The target is a DUF1987 domain-containing protein from Bacteroidota.

Target sequence: MKDLVLLTSPETPYFPEIRCYYNSAECRIMGESYMEDARKFYNPITEWIQQMLESEGKIKLSVRLIYFNTSTSRTLLQMLKMLALYRQKGANIQIEWSYPAEDPDLKNDIEDLCQEAGIDAHLIPM

Starting nanobody, numbered sequentially rather than by an antibody scheme: QVQLVESGGGLVQAGGSLRLSCAASGSTSNIGLMGWYRQAPGKQRELVAAIILDTYIAYADSVKGRFTLSRDNAKNTVYLQMNSLKPEDTAVYYCNVNVGRQYWGQGTQVTVSS

Structure prediction before any mutation:
């Protein structure tokens, strides 16, 4: 199982940065997410996380999206629901979700997603 | 290390077609993005088309329906078929490969005359 890595830079600011590492059982999603078809973009990431859970029974997911659109919100909800099912089956799942401290509306949106999915995340103001 | 070999480009009349290719060699087992950016004089480099995370193909709105990105079976060469070219497509086109770090080609000039 290989790592899943998509870096960004000031020259290529079009997609969130993705860093999923097999050896540390860790996946990081950072930046902004506003693609029209977020499901297609996130499918390989969701599949990678699911494969990690099937093979090692654990994942640390770190999300630091300072903005995400409705398409991304729906996609993240489905990812969280998948994580909730694996946690019910005994997987060791840690979710850290960072948000701008000055944006309490985003914090509430994240809390609403987690509640709807049935899984808690550690919310980190930054 | 990744090495990029670009080919194609040149001068073409408006309405014409060009095909760019970019072959990646070296440590290519974990490509997160492979595709094309362009930079016109006085403008910032912009995404044209890319295959991202093996499945998602992104196109700039300005090229949708005219440009087609494809990849060979070995997944280390991408092609950009550029049809119905317009003068505003004039730019240096750069191949970009992201394998945990970014690699850029030297660029190839595309010039579309009216």
């Amino acid at each position: 199982m290989k790592d899943l890595v998509l870096l960004t830079s000031p020259e290529t600011p079009y997609f969130p940065e993705i860093r999923c590492y097999y050896n540390s059982a860790e996946c990081r999603i950072m930046g902004e997410s506003y693609m029209e078809d977020a499901r297609k973009f996130y499918n390989p990431i969701t599949e990678w996380i699911q494969q990690m859970l099937e093979s090692e029974g654990k994942i640390k997911l770190s999300v630091r999206l300072i903005y995400f659109n409705t398409s991304t919100s729906r996609t993240l909800l489905q990812m969280l629901k998948m994580l909730a099912l694996y946690r019910q089956k005994g997987a060791n799942i840690q979710i850290e979700w960072s948000y701008p401290a000055e944006d309490p509306d985003l914090k509430n949106d994240i809390e609403d997603l987690c509640q709807e999915a049935g899984i808690d995340a550690h919310l980190i103001p930054m | 290390q990744v090495q990029l070999v670009e080919s194609g480009g040149g001068l073409v009349q408006a309405g014409g077609s060009l095909r760019l290719s970019c072959a990646a060699s070296g440590s290519t087992s974990n490509i997160g993005l492979m595709g094309w950016y362009r930079q016109a004089p006085g403008k910032q480099r912009e995404l044209v088309a890319a295959i991202i995370l093996d499945t998602y193909i992104a196109y700039a709105d300005s090229v949708k329906g005219r440009f087609t990105l494809s990849r060979d079976n070995a997944k280390n060469t991408v092609y950009l078929q550029m049809n119905s070219l317009k003068p505003e497509d004039t730019a240096v086109y750069y191949c970009n490969v992201n394998v945990g770090r970014q690699y850029w080609g030297q660029g190839t000039q595309v010039t579309v005359s009216s």

All structures and effects on binding described here are computed predictions that have not been tested by experiment.

The paired I52L and N98Q substitutions are predicted to enhance affinity for the target. In CDR2, L52 meets the same hydrophobic residues as the isoleucine did, the target's L6, F15 and F41. In CDR3, Q98 keeps the hydrogen bond to the backbone of target L7 and, being a methylene longer than asparagine, also rests against that residue. Either swap could supply the gain, and this mutant becomes the baseline.

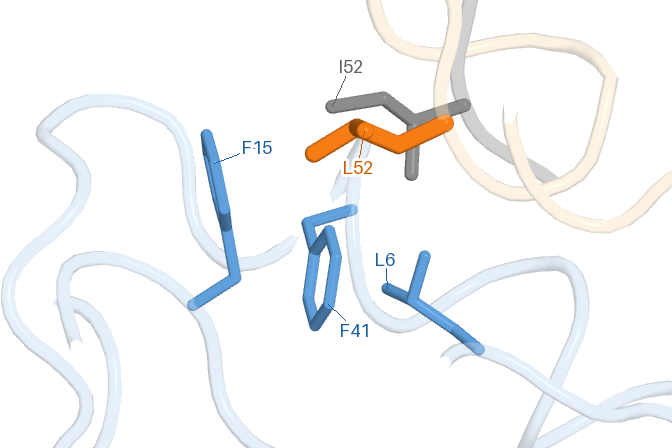
I52L beside target L6, F15 and F41, with the old side chain in gray, the new one in orange and target residues in blue. Each close-up shows one of several predicted models, with close polar atoms joined by dashes; the text goes by what most predictions agree on, which may be fewer bonds.

If the baseline is edited by S29N and L53R, it is expected to bind much less strongly. No reliable pose emerges, and the baseline stays. S29 in CDR1 only grazes target K2, whereas L53 in CDR2 lies among the target's L4, L6, F41, P44 and I45. Placing a charged arginine in so nonpolar a site is the likelier problem.

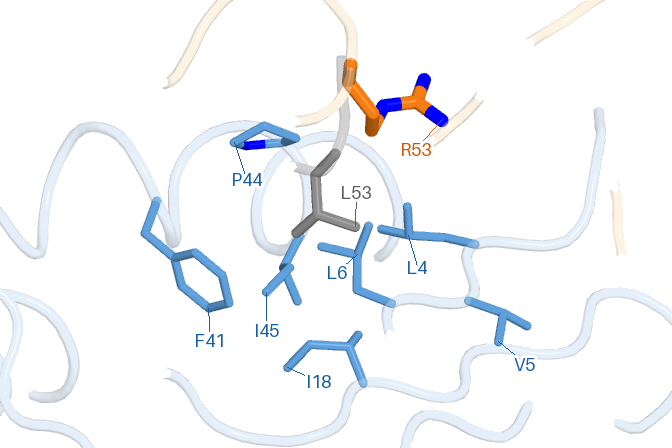
L53R with target L4, V5, L6, I18, F41, P44 and I45.

Binding is modelled for L53I with Y56F, which hurts it severely. The nanobody adopts a different pose: residue 53 leaves its hydrophobic site for target R39 and Q78, and residue 56, also in CDR2, trades target M35, D37, K40 and F41 for N43, T46 and E47. Both swaps are chemically conservative, yet together they appear to undo the original fit.

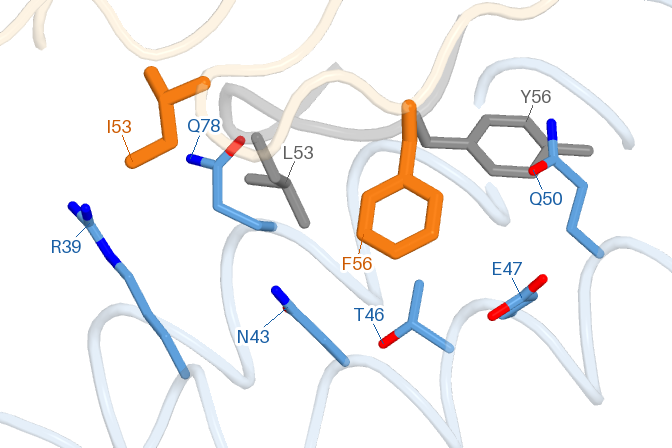
Y56F and L53I near target R39, N43, T46, E47, Q50 and Q78, with the old binder laid onto the new pose.

For S29I with Q98L, the prediction is a large impairment. The complex has no dependable pose, so new contacts cannot be read. Leucine has no amide with which to reproduce the hydrogen bond from Q98 to the target's L7 backbone, a plausible cost, though the isoleucine near target K2 may contribute.

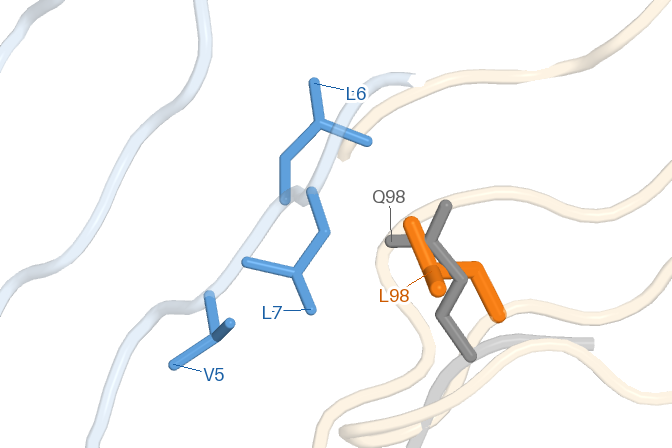
Q98L with target V5, L6 and L7.

The computed consequence of L53I with G100W is a heavy loss in binding. Again the pose is uncertain. G100 in CDR3 merely brushes target L7, and there may be no room for tryptophan there. L53I has now appeared in two poor mutants, which suggests that branching close to the backbone suits this site badly, without isolating it as the cause.

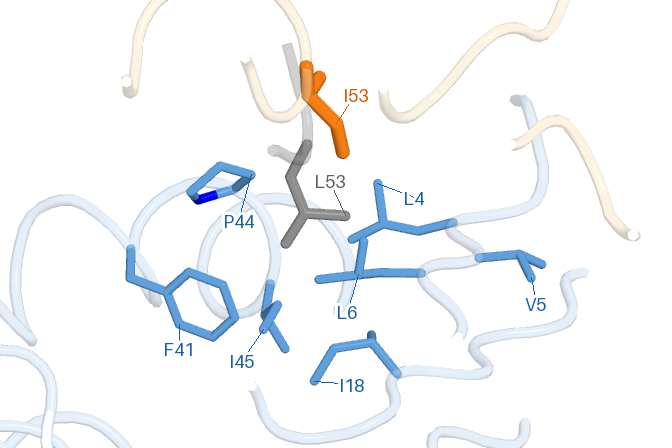
L53I laid onto the baseline pose, among target L4, V5, L6, I18, F41, P44 and I45.

Applied together, G32N and D54Q are predicted to benefit binding. Where glycine in CDR1 hardly reached target V5 and L6, N32 forms a hydrogen bond to the backbone of V5, a natural partner for an amide. Residue 54 in CDR2 has no lasting contact before or after, although the swap removes a negative charge. Elsewhere, binder S29 gains a hydrogen bond to target K2, the backbone of binder T55 gains one to target K40, and binder Q44 meets target E11. Both swaps enter the baseline.

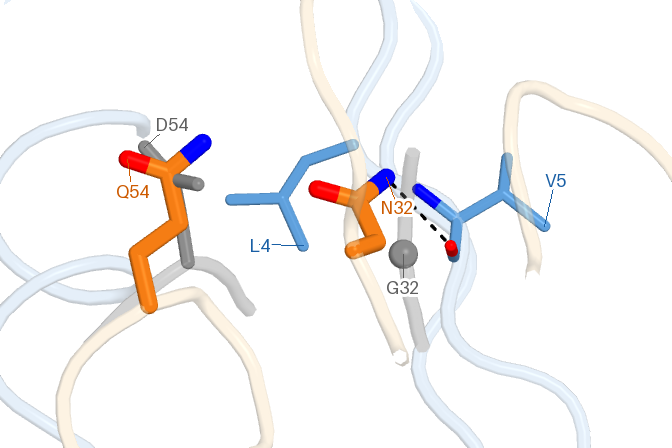
G32N and D54Q, with target L4 and V5.

The N32K and T55E substitutions sharply reduce predicted affinity. K32 skims target D3 through L6 without the bond to V5. In CDR2, T55 had been hydrogen-bonded to target K40 through both its backbone and its side chain, whereas E55 only grazes K40 and P44. Binder S29 also loses its bond to target K2. Long charged side chains seem poor replacements for these short polar ones, even when glutamate lies near a lysine.

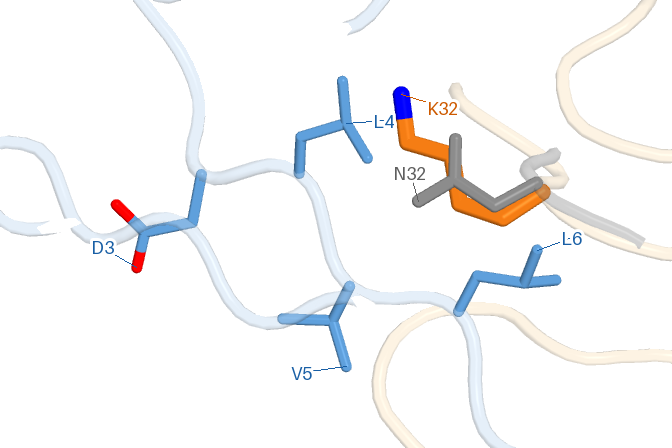
N32K with target D3, L4, V5 and L6.

With L52Y and L53M, the binder is expected to bind far less strongly. Both new side chains keep the hydrophobic partners of the leucines they replace. Framework contacts shift around target E11, however, while binder A60 leaves target Y14 and the T55 backbone loses target K40. A bulkier ring and a more flexible chain may fill the same sites while seating the nanobody less well.

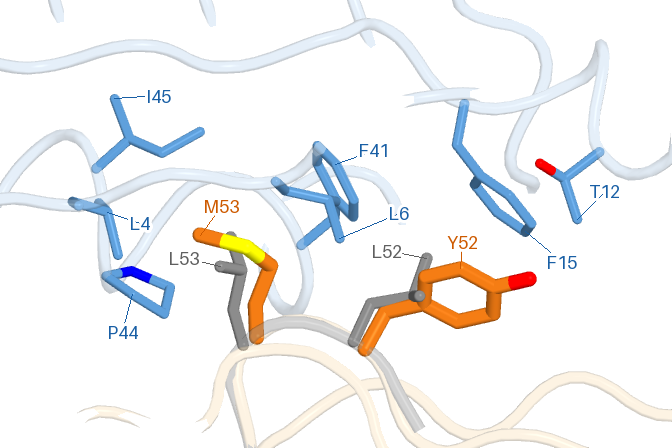
L53M and L52Y with target L4, L6, T12, F15, F41, P44 and I45.

Modelling L52I with G100D shows binding to be badly hurt. I52 still touches target L6, F15 and F41, while D100 lacks even the glancing contact that glycine had with target V5. The bond from the binder's T55 backbone to target K40 disappears, as does the contact of binder Y56 with target D37. The result fits a preference for leucine at 52, but the added charge or lost flexibility at 100 could also explain it.

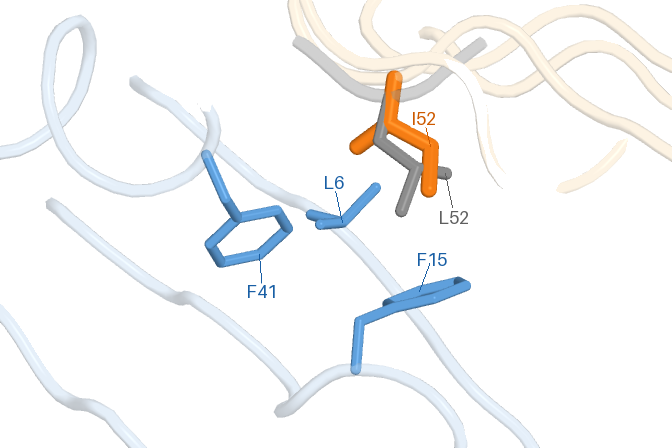
L52I with target L6, F15 and F41.

S29D with L33W is a probable major impairment. Despite its complementary charge, D29 only grazes target K2, to which serine was hydrogen-bonded. In CDR1, L33 lay against target L6 and F15; tryptophan keeps L6 but exchanges F15 for T12. Binder L47 loses target Y14 and the T55 backbone loses target K40, suggesting that the large ring shifts the interface.

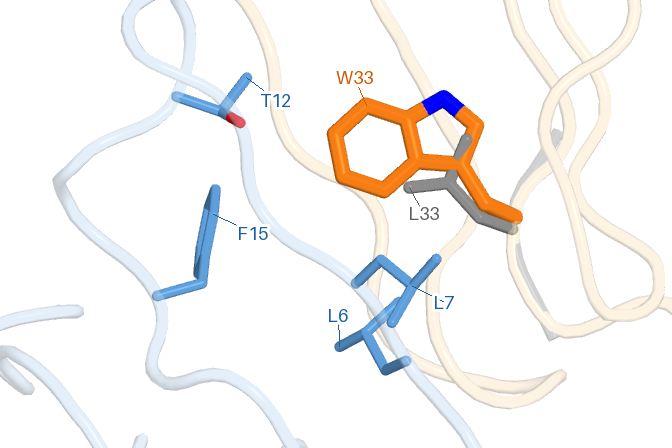
L33W with target L6, L7, T12 and F15.

For N32K with L53V, the predicted consequence is a large loss. Lysine again fails to bond to the target's V5 backbone. Valine, shorter than leucine, retains only target P44 and gives up L4, L6, F41 and I45, so it appears unable to fill the hydrophobic site. Contacts from binder T55 to target K40 and binder Y56 to target D37 suffer too.

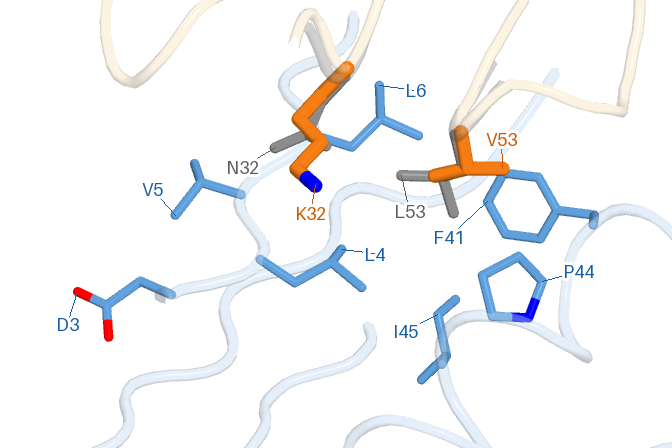
L53V and N32K with target D3, L4, V5, L6, F41, P44 and I45.

Applied to the baseline, S29Y and N30D are predicted to be about neutral for binding. Y29 abandons the hydrogen bond to target K2 and finds no steady partner. Its CDR1 neighbor D30 keeps the asparagine's contact with K2 and adds a salt bridge. One polar interaction may simply replace the other, and neither swap is carried forward.

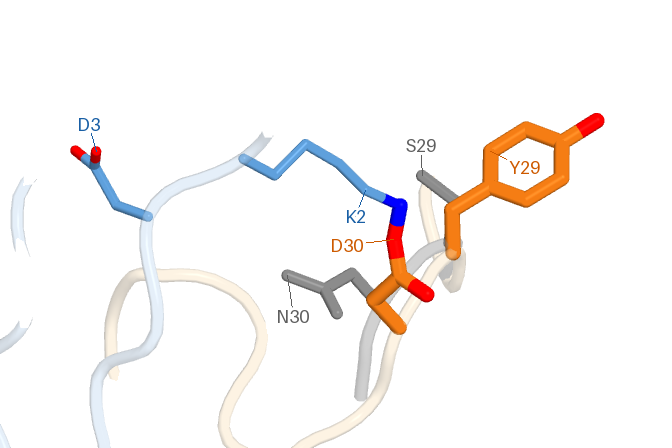
N30D and S29Y with target K2 and D3.

The T55D and Q98Y substitutions greatly reduce computed affinity. D55 rests against target K40 without threonine's hydrogen bonds, and Y98 lies on target V5 and L7 without glutamine's bond to the L7 backbone. Binder Q54 picks up target P44 and E47, but binder L33, Y56 and A60 lose target F15, D37 and Y14, respectively. The added contacts apparently cannot make up for the lost bonds and packing.

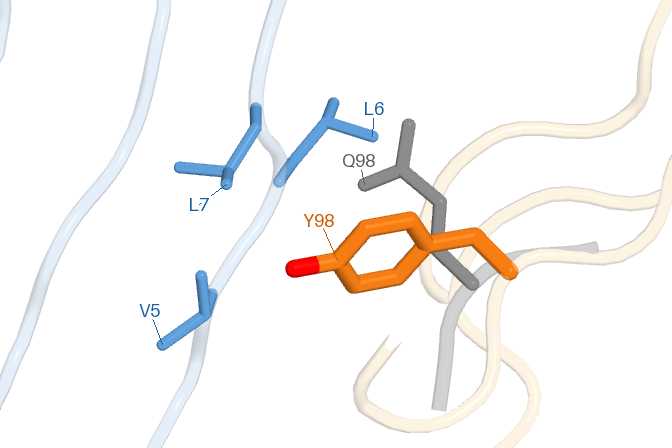
Q98Y with target V5, L6 and L7.

If N32S and Y56F are introduced, the binder is expected to bind less strongly. Serine preserves the hydrogen bond to the target's V5 backbone, and F56 keeps target M35, D37 and F41 while adding K40. The losses lie elsewhere: binder T55 no longer bonds to target K40, and binder A60 leaves target Y14. The contacts do not reveal which swap is responsible.

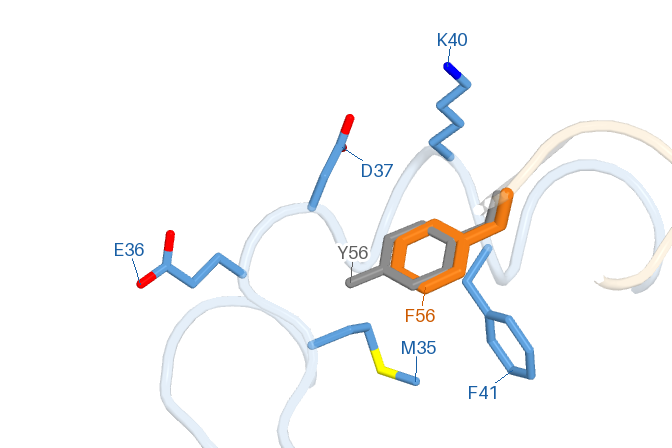
Y56F with target M35, E36, D37, K40 and F41.

Binding is computed for A58L with Q102S, which helps it. A58 in CDR2 had no stable partner, whereas leucine reaches the aromatic side chain of target Y14. In CDR3, the shorter S102 largely withdraws from target L7. Binder Q44 and A60 let go of target E11 and Y14, respectively. The new hydrophobic contact is the most plausible source of the gain, and both swaps join the baseline.

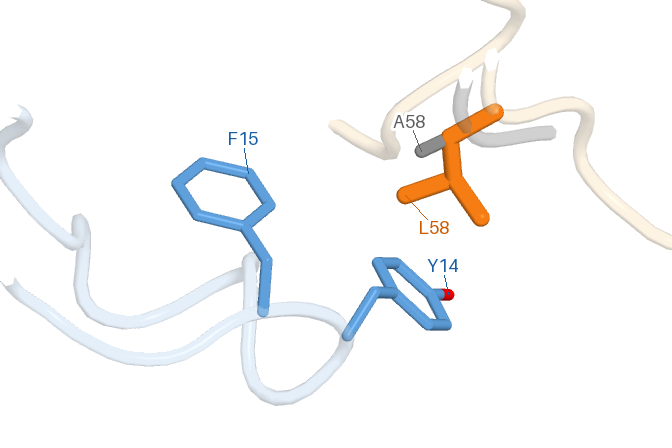
A58L with target Y14 and F15.

For S29A with L33I, the outlook is a probable steep impairment. Alanine lacks the hydroxyl that could bond to target K2, and only brushes it. I33 retains target L6 and F15. These contacts do not fully explain so large a drop, though the uncompensated bond loss and the altered branching may both count.

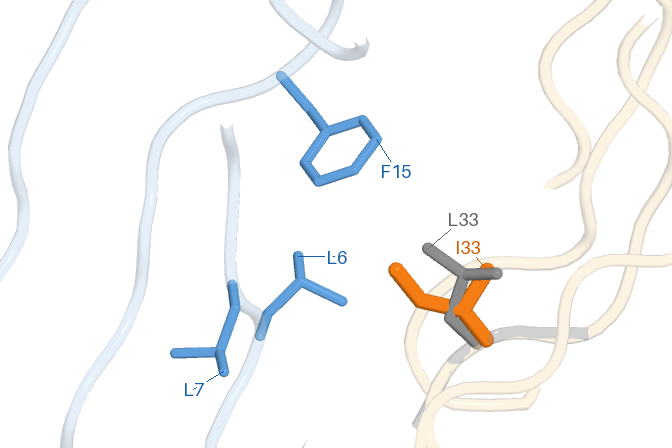
L33I with target L6, L7 and F15.

The modelled consequence of N32G with Y56H is a pronounced loss in binding. Returning to glycine removes the bond to the target's V5 backbone. Y56 in this baseline lies against target M35, D37, K40 and F41 and hydrogen-bonds to the backbone of E36; the smaller histidine keeps only M35 and F41. A new contact between binder T55 and target P44 seems little compensation.

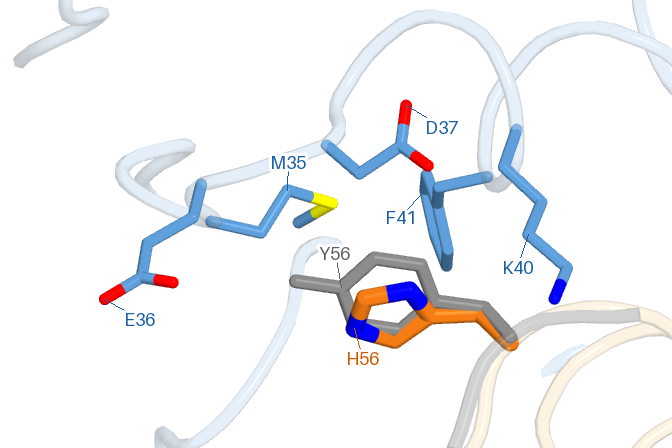
Y56H with target M35, E36, D37, K40 and F41.

Applied to the baseline, L53F and L58F are predicted to be highly detrimental to binding. F53 keeps the leucine's partners and reaches target I18 as well, and F58 stays on target Y14. Yet binder L33 loses target F15, binder L47 moves from target Y14 to T12, and binder Y56 loses target K40. The rigid rings may gain local contact by displacing their neighbors.

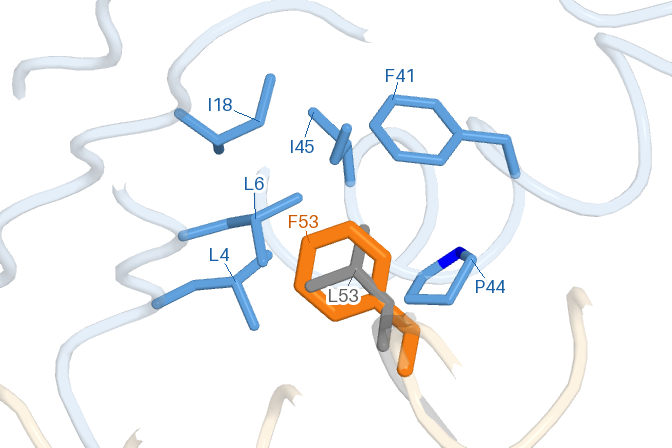
L53F with target L4, L6, I18, F41, P44 and I45.

The best design is therefore the baseline carrying G32N, I52L, D54Q, A58L, N98Q and Q102S. It has a confidently modelled interface and is predicted to bind far better than the starting nanobody.

Final sequence: QVQLVESGGGLVQAGGSLRLSCAASGSTSNINLMGWYRQAPGKQRELVAAILLQTYILYADSVKGRFTLSRDNAKNTVYLQMNSLKPEDTAVYYCNVQVGRSYWGQGTQVTVSS

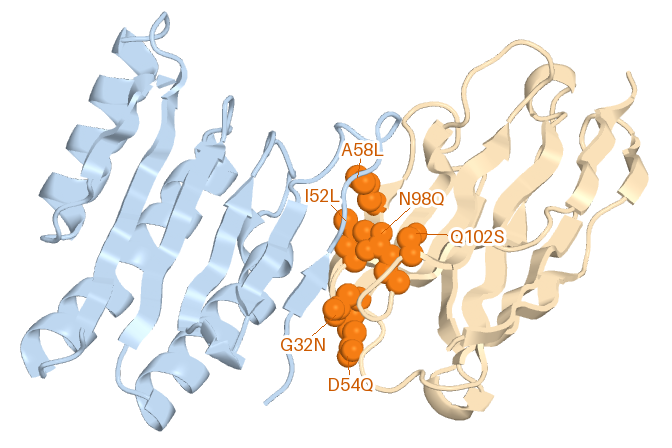
The whole final complex, with the target in pale blue, the binder in pale orange and side chains that differ from the start as orange spheres.

For this target, the predictions favor a hydrophobic center built from leucines. Binder L33 and L52 cover target L6 and F15, with L52 also reaching F41. Binder L53 fills the site formed by target L4, L6, F41, P44 and I45, and binder L47 and L58 meet target Y14. Beside them, tyrosine is favored at binder position 56, where it spans target M35, D37, K40 and F41 and bonds to the E36 backbone.

Around that center, the predictions favor neutral polar side chains that reach the target's backbone: binder N32 to V5, T55 to K40 and Q98 to L7. Charge has a place at the edges, where binder K64 pairs with target E36, and where target K2 accepts either a hydrogen bond from binder S29 or a salt bridge from binder D30.

Because the swaps came in pairs, the cautions apply to patterns more than to single residues. The predictions disfavor mutants with aromatic or beta-branched replacements for the leucines at binder positions 33, 52 and 53, with charge at 32, 53 or 55, or with tryptophan or aspartate in place of G100. They favor side chains that fit their own site while leaving the neighboring packing and hydrogen bonds intact.